# Tuning a minibinder against a Neptunomonas acetyltransferase

The target is ribosomal-protein-alanine N-acetyltransferase from Neptunomonas, possibly just one domain of it. The binding site spans several strands and nearby loops, mixing hydrophobic and charged side chains.

Target sequence: MDVKRVVTLTEELLPQLLALGADAMQEDAWSATQIAQQLARPRSINIGVFVEAQLVGFVFATYLFDEAELLQIGTTGSMRGSGLGKALLLALAERLQAEEVTRLMLEVRSSNTAALALYQRAGFAQDGRRKGYYAAPNESGEREDAVLMSSPVSAVLTSLGN

The 67-residue starting minibinder: MSKAEEVAKEIARKLREKGEDPEDVIDEIKMIIVFRLIEPRSPRVRKLSDEIVEFTIDGEVFRERYR

This is the structural model for those sequences.
Amino acid sequence: MDVKRVVTLTEELLPQLLALGADAMQEDAWSATQIAQQLARPRSINIGVFVEAQLVGFVFATYLFDEAELLQIGTTGSMRGSGLGKALLLALAERLQAEEVTRLMLEVRSSNTAALALYQRAGFAQDGRRKGYYAAPNESGEREDAVLMSSPVSAVLTSLGN
Amino acid sequence: MSKAEEVAKEIARKLREKGEDPEDVIDEIKMIIVFRLIEPRSPRVRKLSDEIVEFTIDGEVFRERYR
């Protein structure tokens, strides 16, 4: 029984979110304070996916006017390749459409090939590239480029929907 | 009119249409500016008064009515 249950994330789920974030994002994981702030943020969309009793994926977004930004998306490593990223993006696009948001934007490290592939399948196009945008994880590393991508919300729904 | 000025005027218009206070949505406005202009430096946004919002984009300053 592989039923994915989409939920709105709330503060009651913070311990599970913190654990999932550490699993899914590793060095990019948000702190408990950052997650709590996101969950309390006006004009935010915070979606989780359960499989049985386990929270296995999440996405955080904000919106203003008819535009939104996907801030972070993560899935448990044990379920990689099971369509969780697709399910999360589709759910986000459905919530954005209900809010009359028409454009979804994101920034992603140029080295994050898995995320880039997911976004391309979801209908995102590259708007630009900013060299040296991301700081290196440590002082000895090179700065990393950001890829700026966006999609009409309708295109995400079409690309990932039935 | 520069592209930066066009974006500033559009954001001020949308704030007015939606009744949003710029001080409440500064981070979201910065996000929009970044994606419209692919700006190498962080834009700055501040509320000057109950009617005027100020944008600083690549060293240029634009003051627009949002109310």
């Amino acid at each position: 029984m592989d039923v994915k249950r989409v939920v709105t994330l709330t503060e009651e789920l913070l311990p599970q979110l913190l654990a999932l974030g550490a699993d899914a994002m590793q060095e990019d994981a948000w702190s408990a304070t950052q997650i709590a702030q996101q969950l309390a943020r006006p004009r935010s969309i915070n979606i989780g996916v359960f499989v049985e009793a386990q929270l296995v994926g999440f996405v955080f977004a904000t919106y203003l006017f008819d535009e939104a930004e996907l801030l972070q998306i993560g899935t448990t490593g044990s379920m990689r390749g099971s369509g969780l990223g697709k399910a999360l993006l589709l759910a986000l696009a459905e919530r954005l459409q209900a809010e009359e948001v028409t454009r979804l934007m994101l920034e992603v490290r140029s080295s994050n090939t898995a995320a880039l592939a997911l976004y391309q399948r979801a209908g995102f196009a590259q708007d630009g590239r900013r060299k040296g945008y991301y700081a290196a994880p440590n002082e000895s590393g090179e700065r990393e480029d950001a890829v700026l991508m966006s999609s009409p919300v309708s295109a995400v729904l079409t690309s990932l929907g039935n | 009119m520069s592209k930066a000025e066009e974006v500033a005027k559009e954001i001020a218009r949308k704030l007015r249409e939606k009744g949003e206070d710029p001080e409440d949505v500064i981070d979201e406005i910065k996000m929009i500016i970044v994606f419209r202009l692919i700006e190498p430096r962080s834009p700055r946004v501040r509320k000057l008064s109950d009617e005027i919002v100020e944008f600083t984009i690549d060293g240029e300053v634009f003051r627009e009515r949002y109310r």

All structures and outcomes here are computed predictions, untested by experiment. Each mutant carries substitutions in the binder and is compared with the reference, the best design so far.

## Lys18Asp and Val25Leu

Problem: Do Lys18Asp and Val25Leu bring about stronger predicted binding than the reference's?

Solution: No, it weakens sharply. In the reference, Lys18 in helix 1 rests on target Phe65, and Val25 in helix 2 on target Leu64. The mutant cannot be placed reliably. Aspartate may be too short and polar, or leucine too bulky.

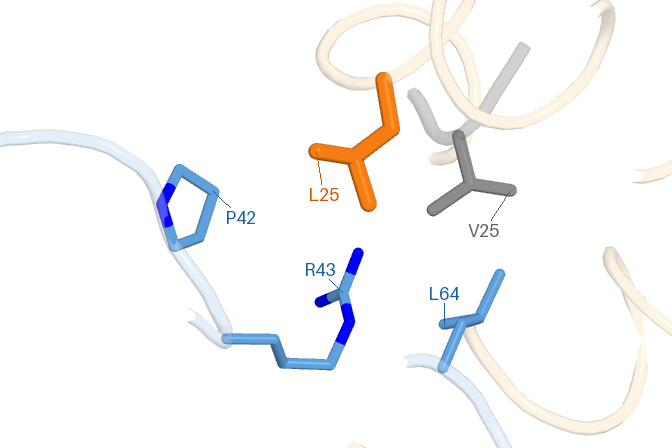
Val25Leu near target Arg43 and Leu64, with the old side chain gray, the new one orange and target residues blue. These views use one predicted model apiece and draw its polar contacts as dashes; the text goes by what most predictions agree on, which may be fewer bonds.

## Glu20Trp and Phe35Met

Problem: Do Glu20Trp and Phe35Met leave predicted affinity intact?

Solution: No, it drops. Loop residue 20 trades its salt bridge with target Arg43 for packing against Arg43, Leu64 and Phe65. In helix 2, Met35 keeps phenylalanine's contacts with target Met105, Leu106 and Glu107 but exchanges Leu148 for Glu69. The new packing apparently fails to repay the losses.

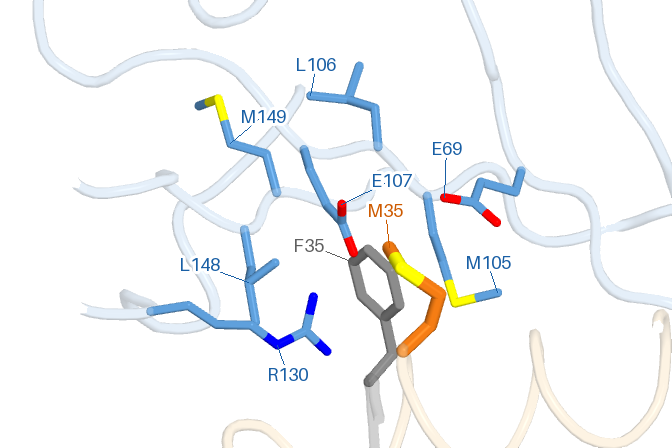
Phe35Met among target Glu69, Met105, Leu106, Glu107 and Leu148.

## Ile11Phe and Val25Gln

Problem: Good or bad for predicted binding: Ile11Phe with Val25Gln?

Solution: Very bad. Ile11 in helix 1 only grazes target Phe65, while Val25 meets target Leu64. No dependable pose emerges for the mutant. Phenylalanine could crowd the binder's fold, and polar glutamine is a poor partner for leucine.

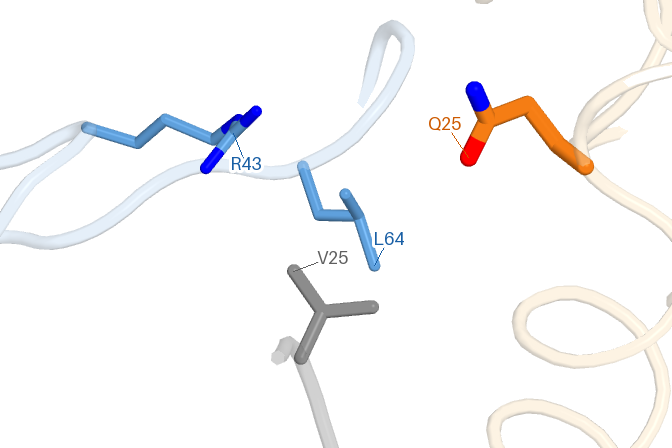
Val25Gln overlaid on the reference pose, near target Arg43 and Leu64.

## Ile29His and Glu39His

Problem: True or false: Ile29His and Glu39His make a weaker predicted binder.

Solution: True, much weaker. Ile29 in helix 2 brushes target Leu64, and loop residue Glu39 makes a backbone hydrogen bond to target Arg130. The mutant's placement is uncertain, and these modest contacts do not explain the loss.

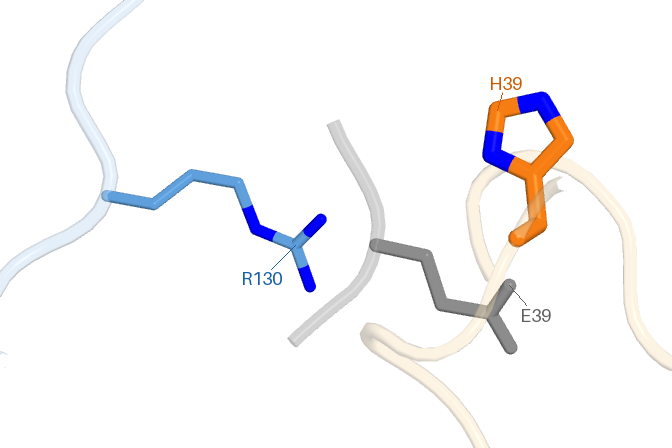
Glu39His overlaid on the reference pose, beside target Arg130.

## Lys18Val and Ile29Met

Problem: Do Lys18Val and Ile29Met reduce predicted binding?

Solution: Yes, greatly. The mutant has no trustworthy pose. Valine, like aspartate, lacks the long stem that Lys18 lays against target Phe65, though replacing Ile29 beside target Leu64 could equally be responsible.

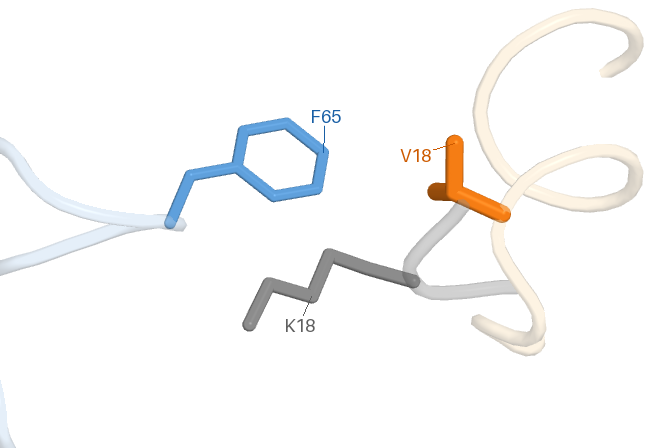
Lys18Val beside target Phe65.

## Leu15Pro and Arg36Phe

Problem: Do Leu15Pro and Arg36Phe strengthen predicted binding?

Solution: No, it is far weaker. Leu15 lies against target Phe65, and Arg36 in helix 2 forms a salt bridge with target Glu67. Proline probably disrupts helix 1, and phenylalanine cannot pair with a charge. The mutant's position is unresolved.

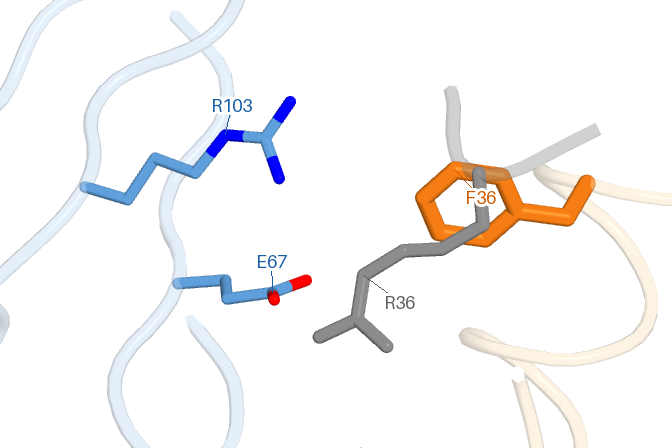
Arg36Phe overlaid on the reference pose, near target Glu67 and Arg103.

## Glu28Ala and Met31Val

Problem: Does predicted affinity survive Glu28Ala and Met31Val?

Solution: Yes, it is essentially intact, and the reference stays. In helix 2, Ala28 loses the salt bridge with target Arg41 but still touches Leu64. Val31 keeps target Glu69 and Met105 while leaving Ala68. New packing elsewhere, binder Glu20 on target Leu64 and binder Phe35 on target Met149, may compensate.

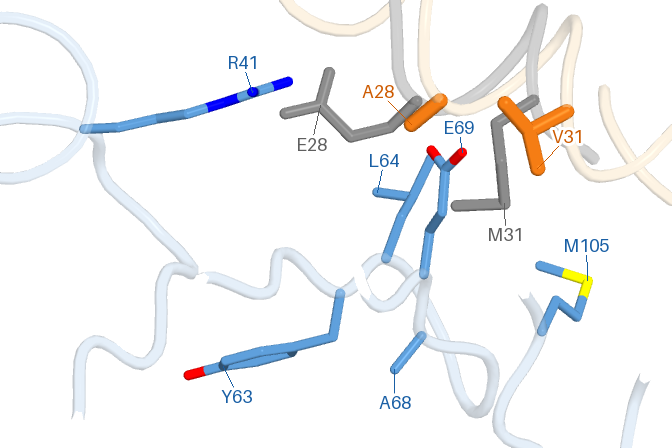
Met31Val and Glu28Ala with target Arg41, Leu64, Ala68, Glu69 and Met105.

## Ile29Val and Phe35Leu

Problem: Good or bad for modelled binding: Ile29Val with Phe35Leu?

Solution: Bad, by a wide margin. No convincing complex emerges. Leucine may cover the target strands around Met105 and Leu148 less well than a flat ring. Trimming Ile29, which hardly reaches the target, might instead unsettle the binder's fold.

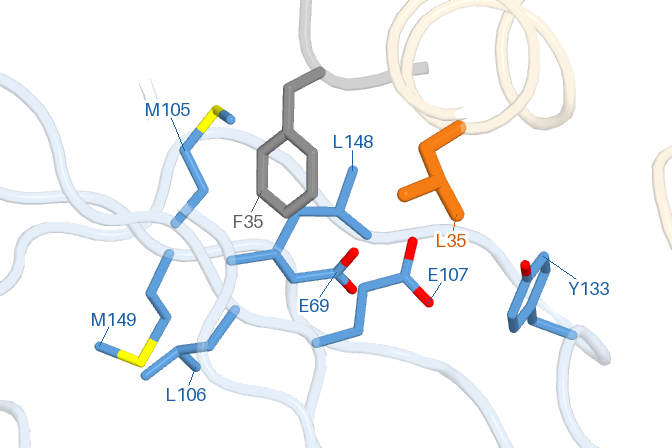
Phe35Leu overlaid on the reference pose, near target Met105, Leu106, Glu107 and Leu148.

## Lys14Arg and Phe35His

Problem: True or false: Lys14Arg and Phe35His weaken predicted binding.

Solution: False, it strengthens, and this mutant becomes the reference. In helix 1, Arg14 keeps lysine's packing on target Phe65 and salt bridge with Asp66. His35 still lays a ring against target Met105, Leu106 and Leu148, but loses Glu107. The contacts offer no clear reason for the gain.

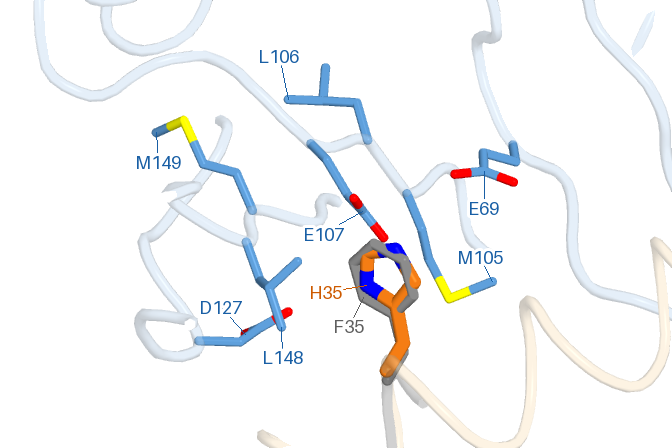
Phe35His among target Met105, Leu106, Glu107 and Leu148.

## Glu28Val and Ile32Val

Problem: Do Glu28Val and Ile32Val reduce modelled binding?

Solution: Yes, severely. Residue 28 loses its salt bridge with target Arg41 and hydrogen bond to Thr62, though it packs along Thr62, Tyr63 and Leu64. In helix 2, residue 32 shifts from target Phe65 to Glu67. Since the Ala28 mutant tolerates losing that bridge, suspicion falls on shortening Ile32 or on valine's poor fit in helices.

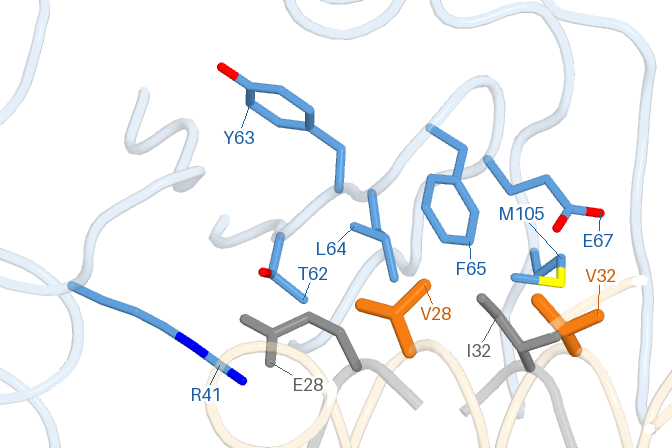
Glu28Val and Ile32Val near target Arg41, Thr62, Leu64, Phe65 and Glu67.

## Asp27Pro and Glu28Arg

Problem: Do Asp27Pro and Glu28Arg bring about stronger predicted binding?

Solution: No, it falls steeply. Residue 27 loses its faint contact with target Arg41, and proline may distort helix 2. Arg28 still meets target Thr62 and Leu64, but now sets a positive charge beside Arg41, probably turning attraction into repulsion.

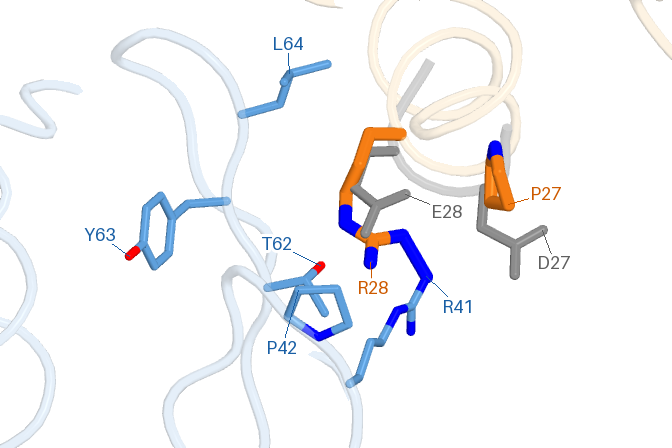
Glu28Arg and Asp27Pro near target Arg41, Thr62 and Leu64.

## Val25Leu and Ile38Thr

Problem: Do Val25Leu and Ile38Thr preserve expected affinity?

Solution: No, it plunges. Loop residue Ile38 sits against target Asp127, Gly128 and Leu148, and threonine offers less hydrophobic surface. Leu25, replacing the valine on target Leu64, again appears in a mutant with no reliable pose, so either substitution could be responsible.

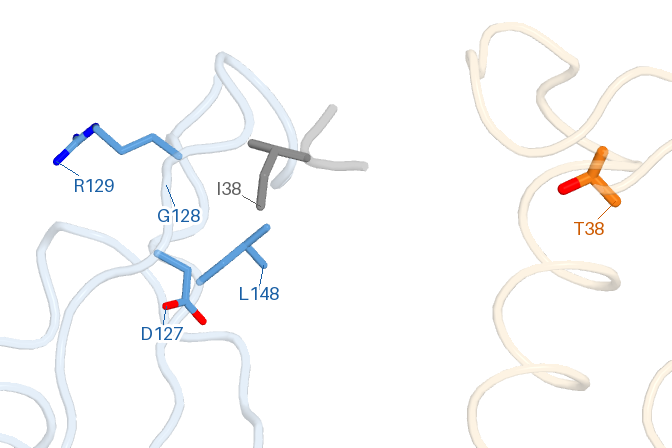
Ile38Thr overlaid on the reference pose, near target Asp127, Gly128 and Leu148.

## Met31Asn and Ile38Asn

Problem: Good or bad for predicted binding: Met31Asn with Ile38Asn?

Solution: Bad. Asn31 gains a hydrogen bond to target Glu69 but leaves Ala68 and Met105. Asn38 gives up target Gly128 and Leu148 and only skims Asp127. The polar gain seems too small to replace the hydrophobic packing.

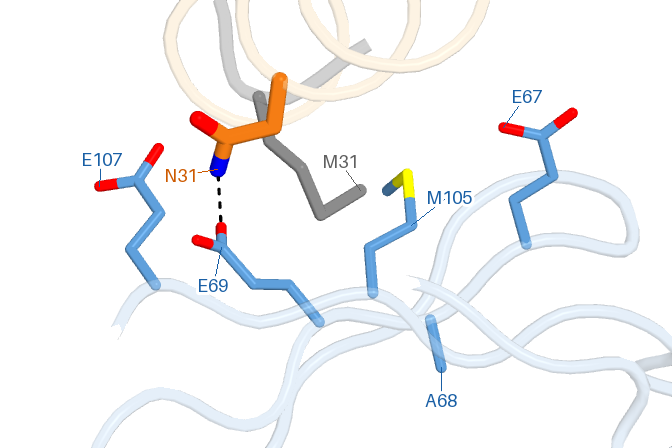
Met31Asn near target Ala68, Glu69 and Met105.

## Glu39Leu and Ser42Asn

Problem: True or false: Glu39Leu and Ser42Asn make a weaker predicted binder.

Solution: False, it becomes stronger and takes over as the reference. Glu39 in the outgoing reference only grazes target Arg129 and Arg130, whereas Leu39 hydrogen-bonds to Arg130 through the backbone. In the same loop, Ser42 has no lasting contact, but the longer Asn42 also bonds to Arg130. Better anchoring of the loop is plausible, though neither substitution can be credited alone.

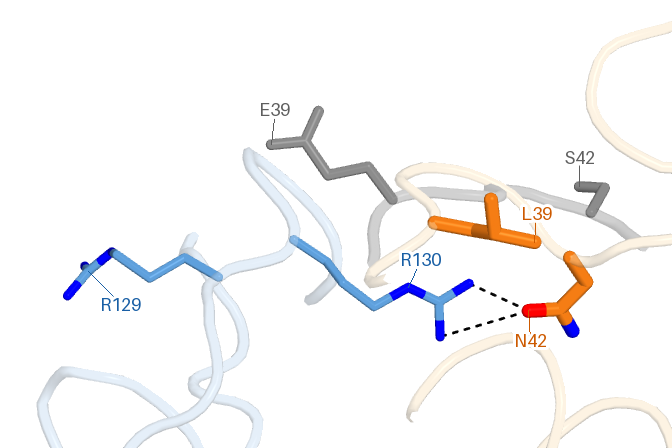
Glu39Leu and Ser42Asn beside target Arg129 and Arg130.

## Arg14Gln and Glu20Arg

Problem: Do Arg14Gln and Glu20Arg reduce predicted binding?

Solution: No, it holds, and the reference stays. Gln14 keeps the contact with target Phe65 but loses the salt bridge with Asp66. Arg20 replaces the bridge to target Arg43 with a like-charge encounter. These pairs may contribute little, perhaps because water screens them.

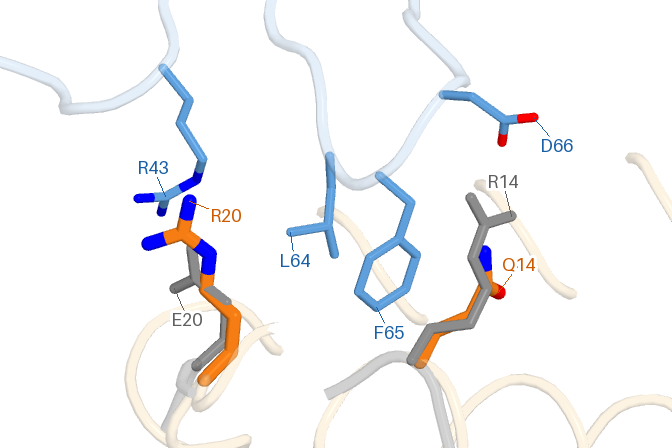
Arg14Gln and Glu20Arg near target Arg43, Phe65 and Asp66.

## Ile32Ala and Pro40Asn

Problem: Do Ile32Ala and Pro40Asn improve on the reference's predicted binding?

Solution: No, it weakens. Ile32 spans target Leu64, Phe65 and Glu67, while alanine scarcely reaches Glu67. Loop residue 40 exchanges a light touch on target Arg130 for a hydrogen bond to the backbone of Lys131. As with Val32, lost packing is a likely cost.

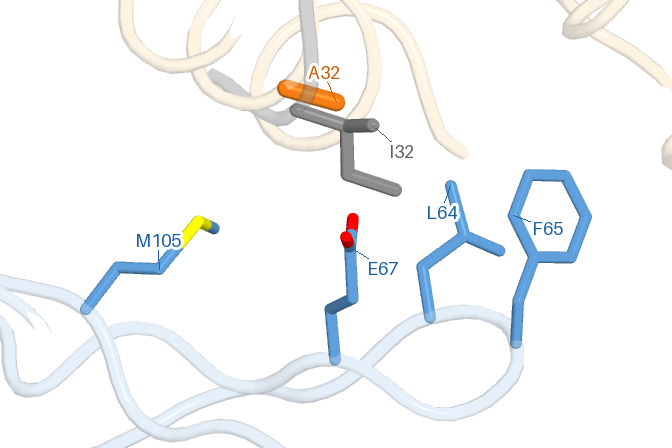
Ile32Ala near target Leu64, Phe65 and Glu67.

## Arg36Glu and Pro40Ala

Problem: Do Arg36Glu and Pro40Ala leave modelled affinity intact?

Solution: No, it drops heavily. Arg36 pairs with target Glu67 despite nearby Arg103, whereas Glu36 pairs with Arg103 and faces Glu67's like charge. Ala40 gains a backbone hydrogen bond to target Arg130, but binder Leu39 loses its own. Glu67 may be the more valuable partner, or removing proline may loosen the loop.

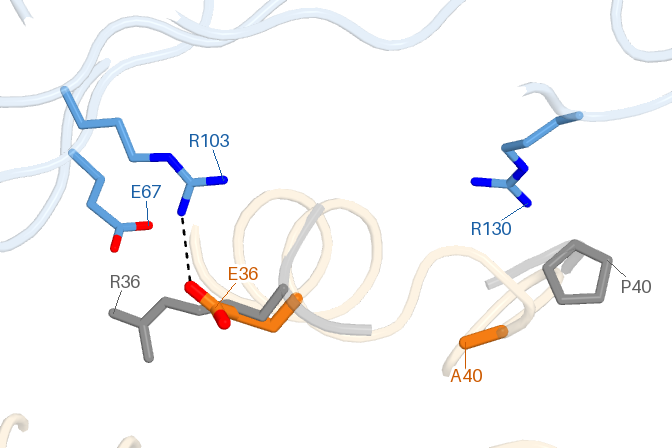
Arg36Glu and Pro40Ala with target Glu67, Arg103 and Arg130.

## Arg14Lys and His35Phe

Problem: Good or bad for predicted binding: Arg14Lys with His35Phe?

Solution: Neither, and the reference stays. Lys14 keeps arginine's contacts with target Phe65 and Asp66. Phe35 matches histidine's contacts and regains target Glu107. This reverses an earlier improvement at no clear cost, so that advantage may depend on the rest of the binder.

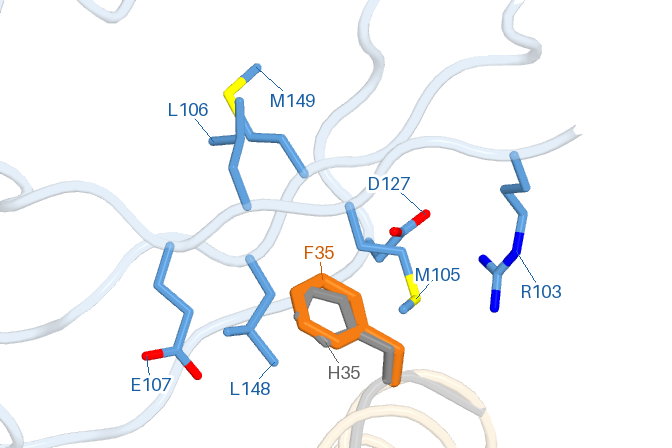
His35Phe among target Met105, Leu106, Glu107 and Leu148.

## The final design

The best design carries Lys14Arg, Phe35His, Glu39Leu and Ser42Asn. It is predicted to bind far better than the starting design, with a confidently modelled interface.

Final sequence: MSKAEEVAKEIARRLREKGEDPEDVIDEIKMIIVHRLILPRNPRVRKLSDEIVEFTIDGEVFRERYR

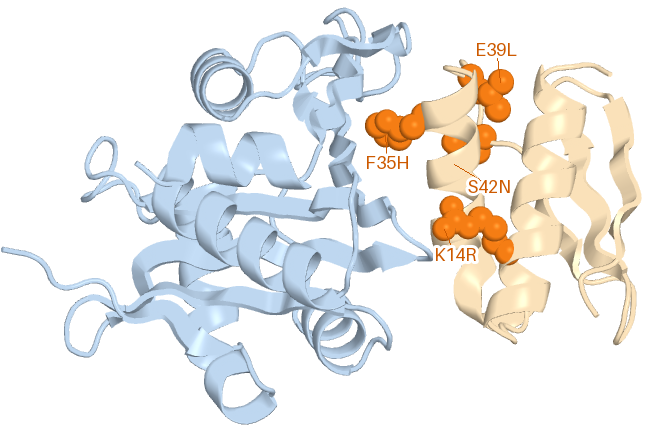
The final complex, with the target pale blue, the binder pale orange and side chains that differ from the start as orange spheres.

## What this target wants

Because substitutions come in pairs, preferences at single positions are inferences. The predictions favor covering target Leu64 and Phe65 with binder Leu15, Val25, Ile32 and the long stem of Lys18. On the strands around target Met105 and Leu148, they favor a ring at binder position 35, histidine or phenylalanine, and hydrophobic Ile38.

Among polar contacts, they favor binder Arg36 facing target Glu67, and a loop bearing Leu39 and Asn42 that hydrogen-bonds to target Arg130. The salt bridges from binder positions 14, 20 and 28 look more negotiable, and position 31 accepts methionine or valine.

In the binder, the predictions argue against helix prolines, arginine at 28, shorter side chains at 18 or 32, larger ones at 25, polar ones at 38, and replacing Ile29.